Side-chain variants of a minibinder against a bacterial glutaredoxin

The site on this bacterial glutaredoxin mixes two kinds of chemistry. Aromatic and aliphatic side chains, which are more stable shielded from water, lie close to acidic groups, which are costly to strip of water. A binder has to accommodate both on one surface. The candidate here is a helical minibinder of 69 residues. All structures and outcomes below are predicted by a structure model, and none has been tested in an experiment.

Target sequence: MTVDTGAHVDPTSPAIQDLIREQVTGHPVVLYMKGTPQFPMCGFSGTVIQILKACGVKDIFSVNVLEHPAIREGVKTYANWPTIPQLYVNGEFVGGCDIAREMYQSGELQQLLGTTPQA

Starting binder: HNFALMSKKAQIRLIKRKRAKYKRKVKQSSSLREKAKYKRAVFLLRHRLNQVKSGYTGHPGEAIERLLQ

Structure prediction before any mutation:
Amino acid sequence: MTVDTGAHVDPTSPAIQDLIREQVTGHPVVLYMKGTPQFPMCGFSGTVIQILKACGVKDIFSVNVLEHPAIREGVKTYANWPTIPQLYVNGEFVGGCDIAREMYQSGELQQLLGTTPQA
Amino acid sequence: HNFALMSKKAQIRLIKRKRAKYKRKVKQSSSLREKAKYKRAVFLLRHRLNQVKSGYTGHPGEAIERLLQ
């Protein structure tokens, strides 16, 4: 059953919020981003992808919010967070690009992911 | 009182004071979950500071309102 995520859909509707909850709780690492891991369309989104790869994450469940306008706005309500990208680990909201970068630089993101730091 | 009724200068001072509080909480936290929470609070307050400086008058969102209480 496919949930409509188009621009006319209410991003705060139960259908959209439930979809986001299912996505973030159904995968160990979830990233709401502009573009895809292979073709990021925003520098902030690309930076988070690079950080996750450097952490050794093999499977990133990514959602390209440019293709899903209701999800793009809906995740801002879901996490009470105003920007894209948004990173979730084991169902918990972590932050956007700045938070992911700070935690990567300190080694704390690697600890949260359960991976060994590269350096 | 009400953040929206404060002068722009008073709003900026309050945001900076709350941001400094949460920066200290990041340093004091031993839990990764708590550190991430406080880092997110610091980011939201920086975001709000930029909004106020640029003259944004829309609703800031419930998360930011709670941080400024």

The starting binder meets the target mainly through its second helix. Toward one end, binder Leu32 rests against target Glu108 and Gln111, while binder Lys35 and Lys39 form salt bridges with Glu108. Further along, binder Arg40, Phe43 and Leu44 gather around target Trp81, and binder His47 lies against target Pro82. From the third helix, binder Ala63 touches target Asn80. Each step mutates the running best, which at the outset is this design.

Step 1, K39I, ranks far worse than the start. Binder Lys39 pairs with Glu108 on a target helix, and with isoleucine in its place the model cannot position the binder reliably. Isoleucine is short, branched and uncharged, so the loss of the salt bridge is the likely cause.

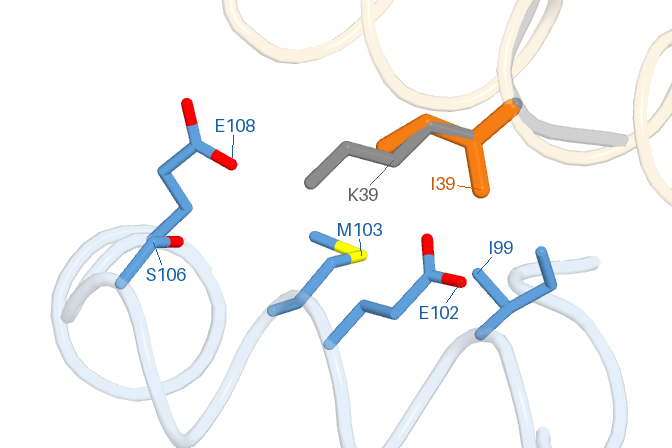
K39I laid onto the earlier pose, with the old side chain in gray, the new one in orange, and target residues including Ile99, Glu102 and Glu108 in blue. These views use one predicted model apiece and draw its polar contacts as dashes; the description keeps to bonds found in a majority of the models.

Step 2 makes R33E, and computed binding goes down. Binder Arg33, also on the second helix, only grazes target Glu92, yet the glutamate variant has no dependable placement. Reversing the charge puts an acid near an acid, and repulsion may matter even where direct contact is marginal.

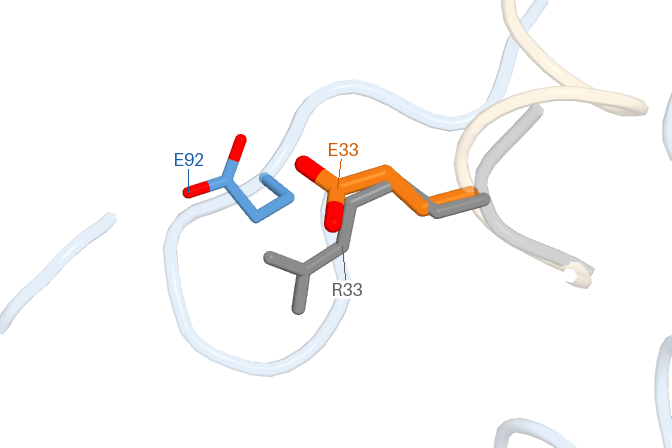
R33E beside target Glu92.

In step 3, R40E brings a large predicted loss. Binder Arg40 lies against target Trp81 and Phe93 and hydrogen bonds to the backbone of the target strand at Phe93 and Val94. Glutamate is shorter and cannot donate hydrogen bonds to backbone carbonyls, which probably explains why the modelled complex becomes uncertain.

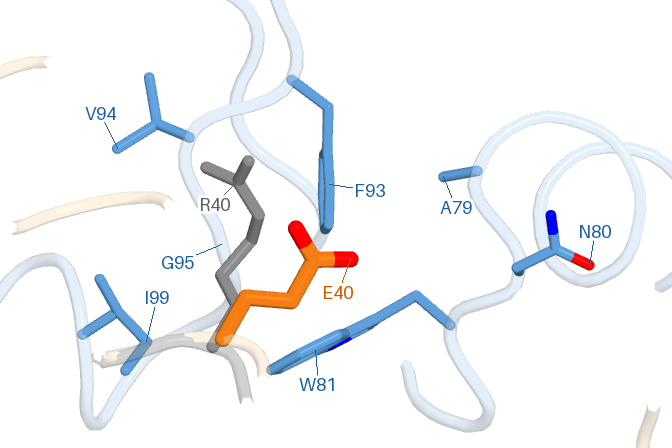
R40E laid onto the earlier pose, near target Trp81, Phe93 and Val94.

Step 4 combines L32Q with R33M and is inferior to the start by the score. Glutamine puts a polar amide where binder Leu32 touches target Glu108 and Gln111, and methionine removes the positive charge near target Glu92. No convincing arrangement of the two chains emerges. Either mutation, or both, could be responsible.

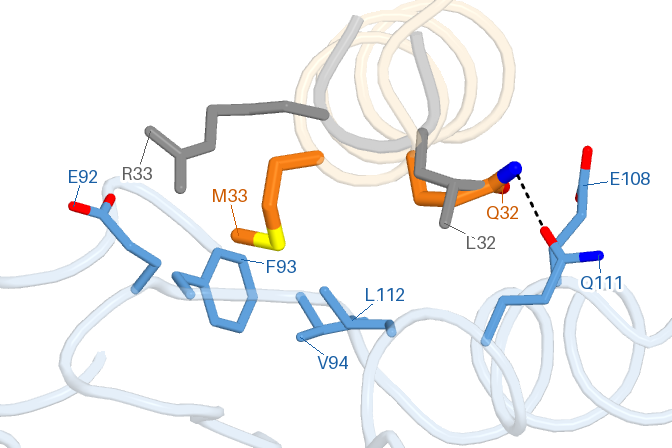
L32Q and R33M with target Glu92, Glu108, Gln111 and Leu112.

With F43R in step 5, the design is far less likely to bind, by the model. The ring of binder Phe43 sits against target Trp81 and Asp98. Arginine could in principle pair with the aspartate, but the variant has no well-defined docking. This suggests that a flexible, charged group is a poor substitute for a nonpolar ring beside the tryptophan.

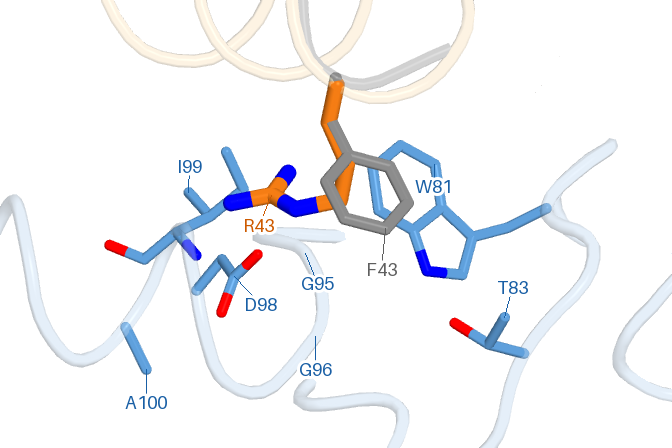
F43R laid onto the earlier pose, near target Trp81, Asp98 and Ile99.

Step 6, L32F, ranks worse. Binder Leu32 fits against target Glu108 and Gln111, whereas the phenylalanine variant cannot be placed with confidence. Both side chains are hydrophobic, so the difficulty presumably lies in the size or shape of the rigid ring.

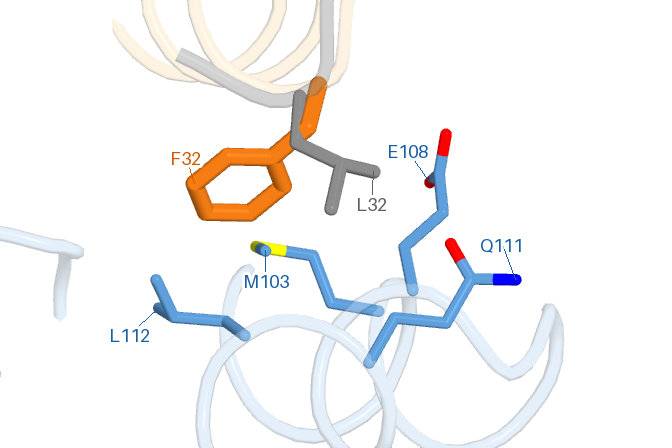
L32F among target Met103, Glu108, Gln111 and Leu112.

Step 7 tries R40K, and computed binding falls sharply. Lysine keeps the positive charge, but the model no longer settles on a pose. Charge alone therefore seems insufficient at binder position 40. Arginine's flat guanidinium can lie against aromatic rings while donating hydrogen bonds to the backbone of target Phe93 and Val94, a combination that lysine's amine matches poorly.

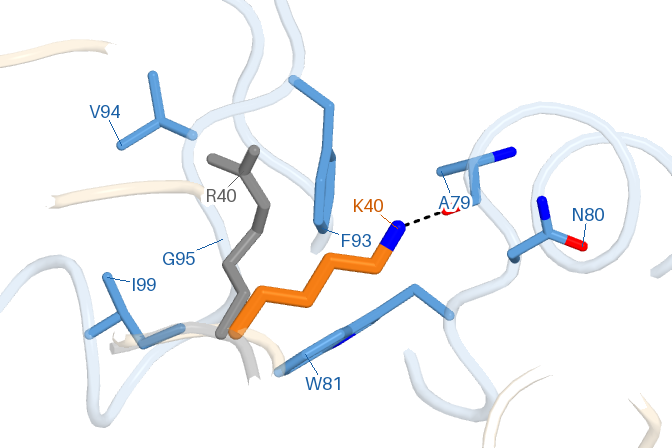
R40K with target Trp81, Phe93, Val94 and Ile99.

Step 8 pairs L32P with F43L, for a predicted loss. Proline lacks the backbone amide hydrogen and can disturb a helix, while leucine offers target Trp81 and Asp98 a smaller, nonaromatic surface than binder Phe43 does. The binder's position becomes unclear, and the two effects cannot be separated here.

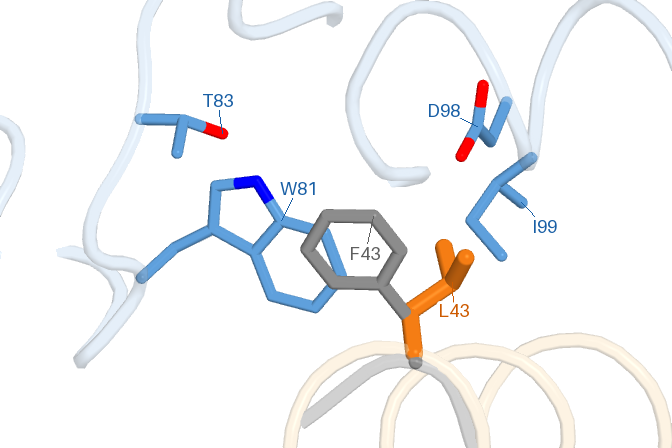
F43L laid onto the earlier pose, near target Trp81, Thr83, Asp98 and Ile99.

In step 9, L32D and L44A together rank far worse. Aspartate brings a negative charge to the position facing target Glu108, and alanine removes most of the side chain with which binder Leu44 covers target Trp81 and Pro82. Repulsion and lost packing are both plausible, but the model gives no trustworthy complex and neither mutation is isolated.

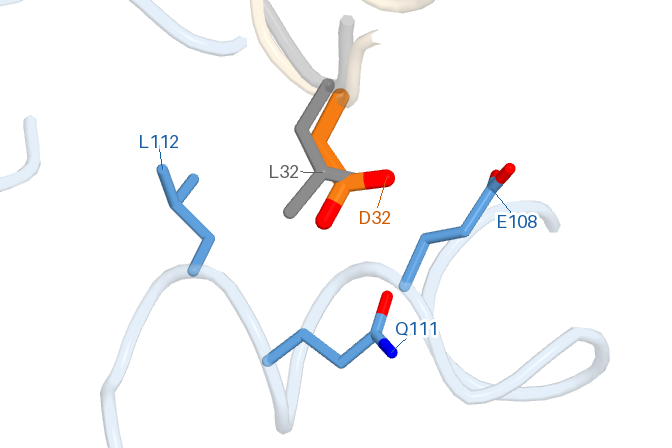
L32D laid onto the earlier pose, near target Glu108, Gln111 and Leu112.

Step 10, K35N, is far inferior by the score. Binder Lys35 forms a salt bridge with target Glu108, and the asparagine variant lacks a reliable binding mode. A short, neutral amide probably has neither the reach nor the charge to maintain that pairing.

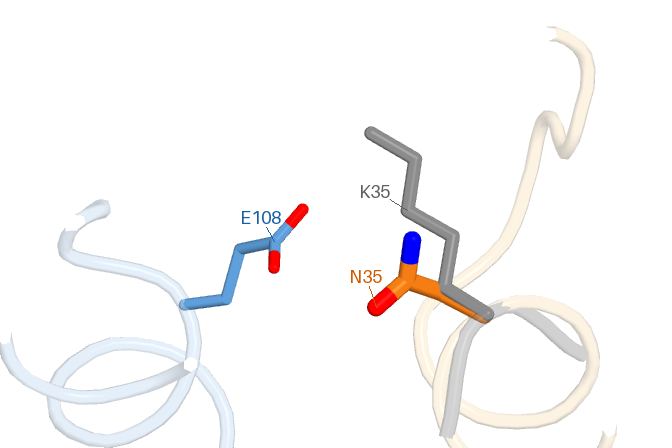
K35N laid onto the earlier pose, beside target Glu108.

Step 11, K35R, is far superior by the score. Binder Arg35 forms a salt bridge with target Glu108 just as the lysine does, so the contacts alone do not explain the size of the change. Arginine's longer reach and broader hydrogen-bonding group may give the pair a better geometry. K35R is carried forward, and this variant becomes the running best.

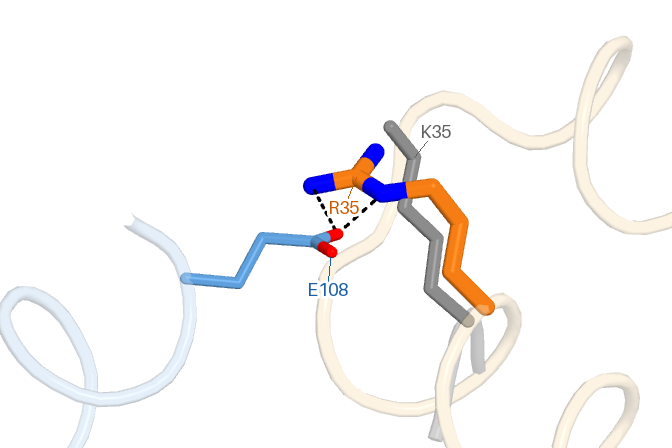
K35R beside target Glu108.

Step 12 adds K39L, and computed binding drops far below that of the running best. Leucine cannot replace the salt bridge from binder Lys39 to target Glu108, and the docking turns uncertain even with Arg35 present. Leucine suits helices well, so its failure alongside isoleucine points to the missing charge and reach more than to helix stability.

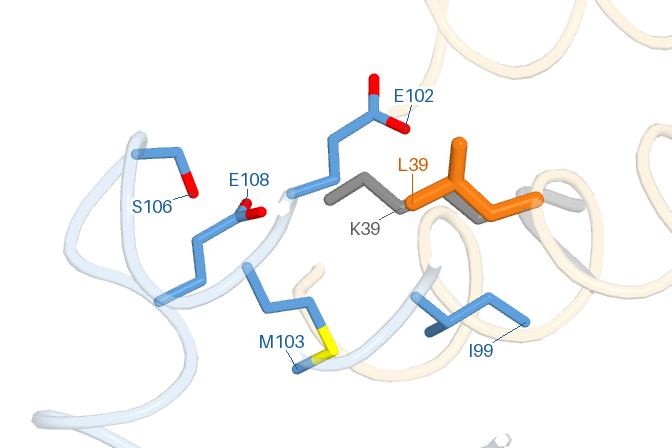
K39L among target Ile99, Glu102, Met103, Ser106 and Glu108.

Step 13 makes L32P alone, with a large predicted loss. In the running best, binder Leu32 touches target Glu108, Gln111 and Leu112. The proline variant still docks, but its ring meets only Glu108. The reduced packing is a likely cause, perhaps together with strain in the binder's helix.

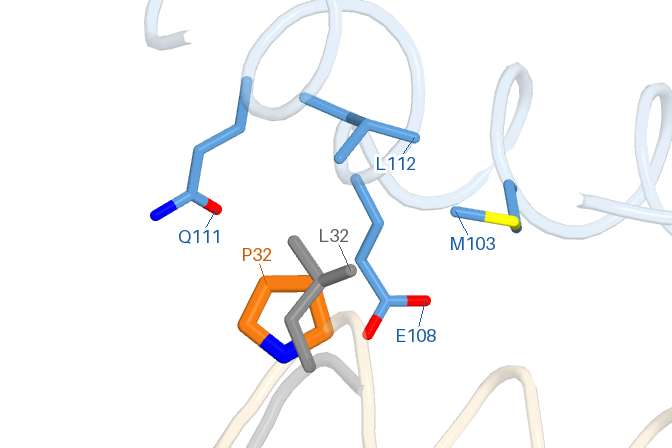
L32P among target Met103, Glu108, Gln111 and Leu112.

R40V, in step 14, leaves the design much less likely to bind, by the model. Binder Arg40 now touches target Ile99 as well as Trp81 and Phe93, and retains its hydrogen bonds to the strand backbone. The valine variant finds no clear seat on the target. Its small side chain has no hydrogen-bond donor and presumably cannot span the distance to these partners.

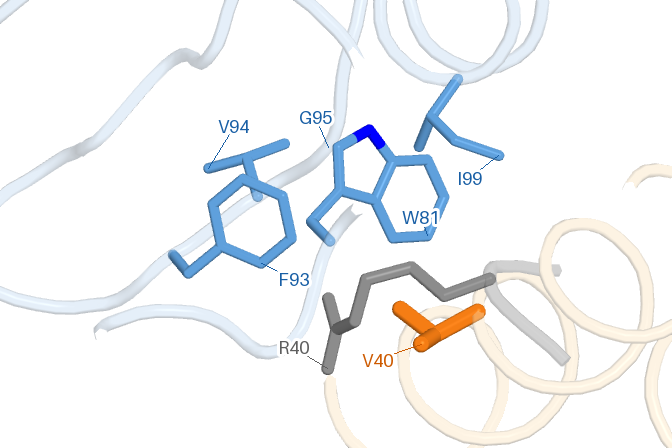
R40V laid onto the earlier pose, near target Trp81, Phe93, Val94 and Ile99.

Step 15 tries H47L, which ranks far worse than the running best. Binder His47 lies against Pro82 in a target loop, and with leucine there the predicted pose is unreliable. Proline often packs well against the face of an aromatic ring, so a flat shape may matter more here than hydrophobicity.

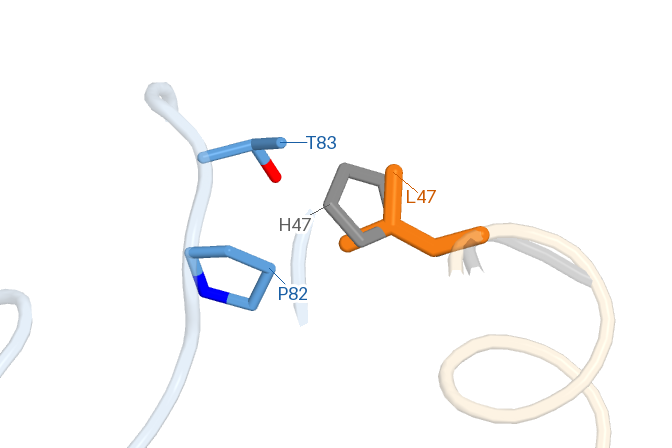
H47L laid onto the earlier pose, beside target Pro82 and Thr83.

Step 16 tries H47Y, and computed binding goes up. Binder Tyr47 keeps the contact with target Pro82 and extends it to Thr83. The larger ring appears to preserve the flat face of histidine while covering more of the loop, consistent with the poor showing of leucine. H47Y joins K35R in the running best.

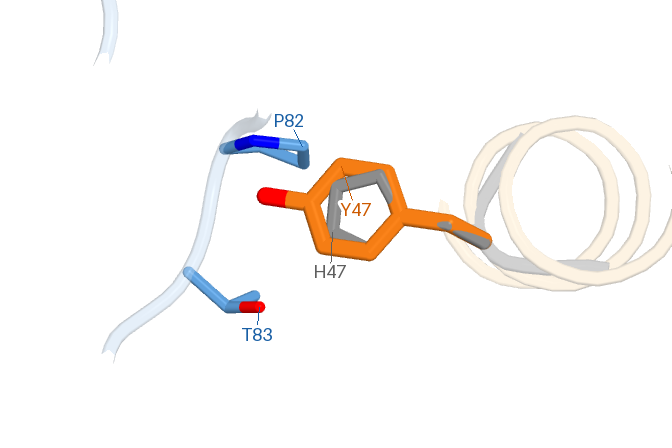
H47Y beside target Pro82 and Thr83.

Step 17 combines L32I with K39R, for a predicted gain. Binder Ile32 still touches target Glu108 and Gln111 but gives up leucine's contact with Leu112. Binder Arg39 retains the salt bridge to target Glu108, adds one to Glu102, and lies against Ile99 and Glu102. These broader contacts make the arginine a plausible contributor, but neither mutation is tested alone, so the gain belongs to the pair. Both are carried forward.

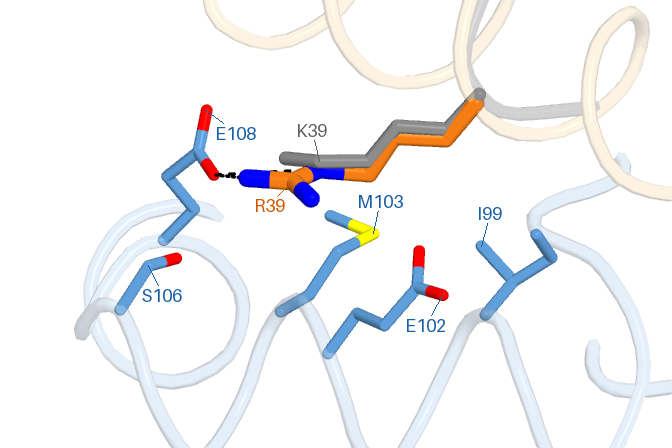
K39R among target Ile99, Glu102, Met103, Ser106 and Glu108.

Step 18, L5S, leaves the ranking about level. Binder position 5 lies in a loop, and neither leucine nor serine makes a lasting contact with the target, which is probably why the change in polarity matters so little. The running best keeps Leu5.

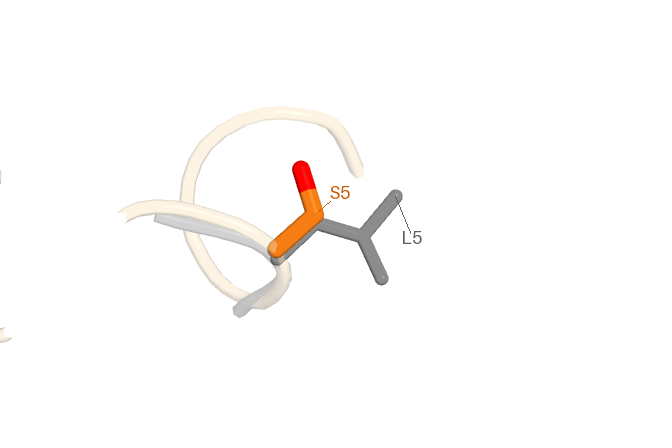
L5S, with no target residue close enough to be drawn.

The best design overall is the variant from step 17, which carries L32I, K35R, K39R and H47Y. It ranks far better than the start, and its interface is predicted with confidence.

Final binder: HNFALMSKKAQIRLIKRKRAKYKRKVKQSSSIRERAKYRRAVFLLRYRLNQVKSGYTGHPGEAIERLLQ

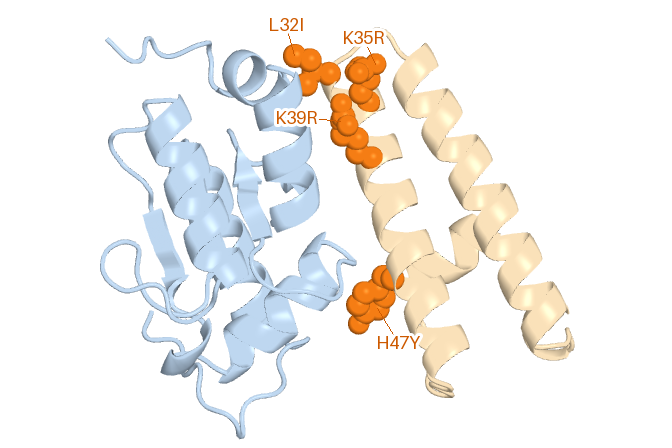
The whole final complex, with the target in pale blue, the binder in pale orange, and the side chains that differ from the start as orange spheres.

Against this target, the predictions favor a helix that presents long, positively charged side chains to the acidic residues and rings and nonpolar groups to the loop around Trp81. Arginine is preferred at binder position 35, facing target Glu108. Position 39 also calls for a long cation, and arginine there reaches both target Glu102 and Glu108. In the final model, binder Arg33 pairs with target Glu92 and binder Arg46 with target Asp98, although position 46 is never varied. Binder position 40 appears to need arginine specifically, to combine aromatic packing with hydrogen bonds to the backbone of target Phe93 and Val94.

For packing, the predictions favor phenylalanine at binder position 43 against target Trp81, and tyrosine at 47 against target Pro82 and Thr83. Binder Leu44 covers the same loop, though its separate contribution is untested. Binder position 32 suits a medium-sized aliphatic side chain, leucine or possibly isoleucine, against target Glu108 and Gln111.

The binder changes to avoid, by the model, are neutral replacements at 35 or 39, an acid at 33, and substitution of Arg40, even by lysine. Proline or a bulky ring at 32 is also disfavored, as is giving up the aromatic ring at 43 or 47.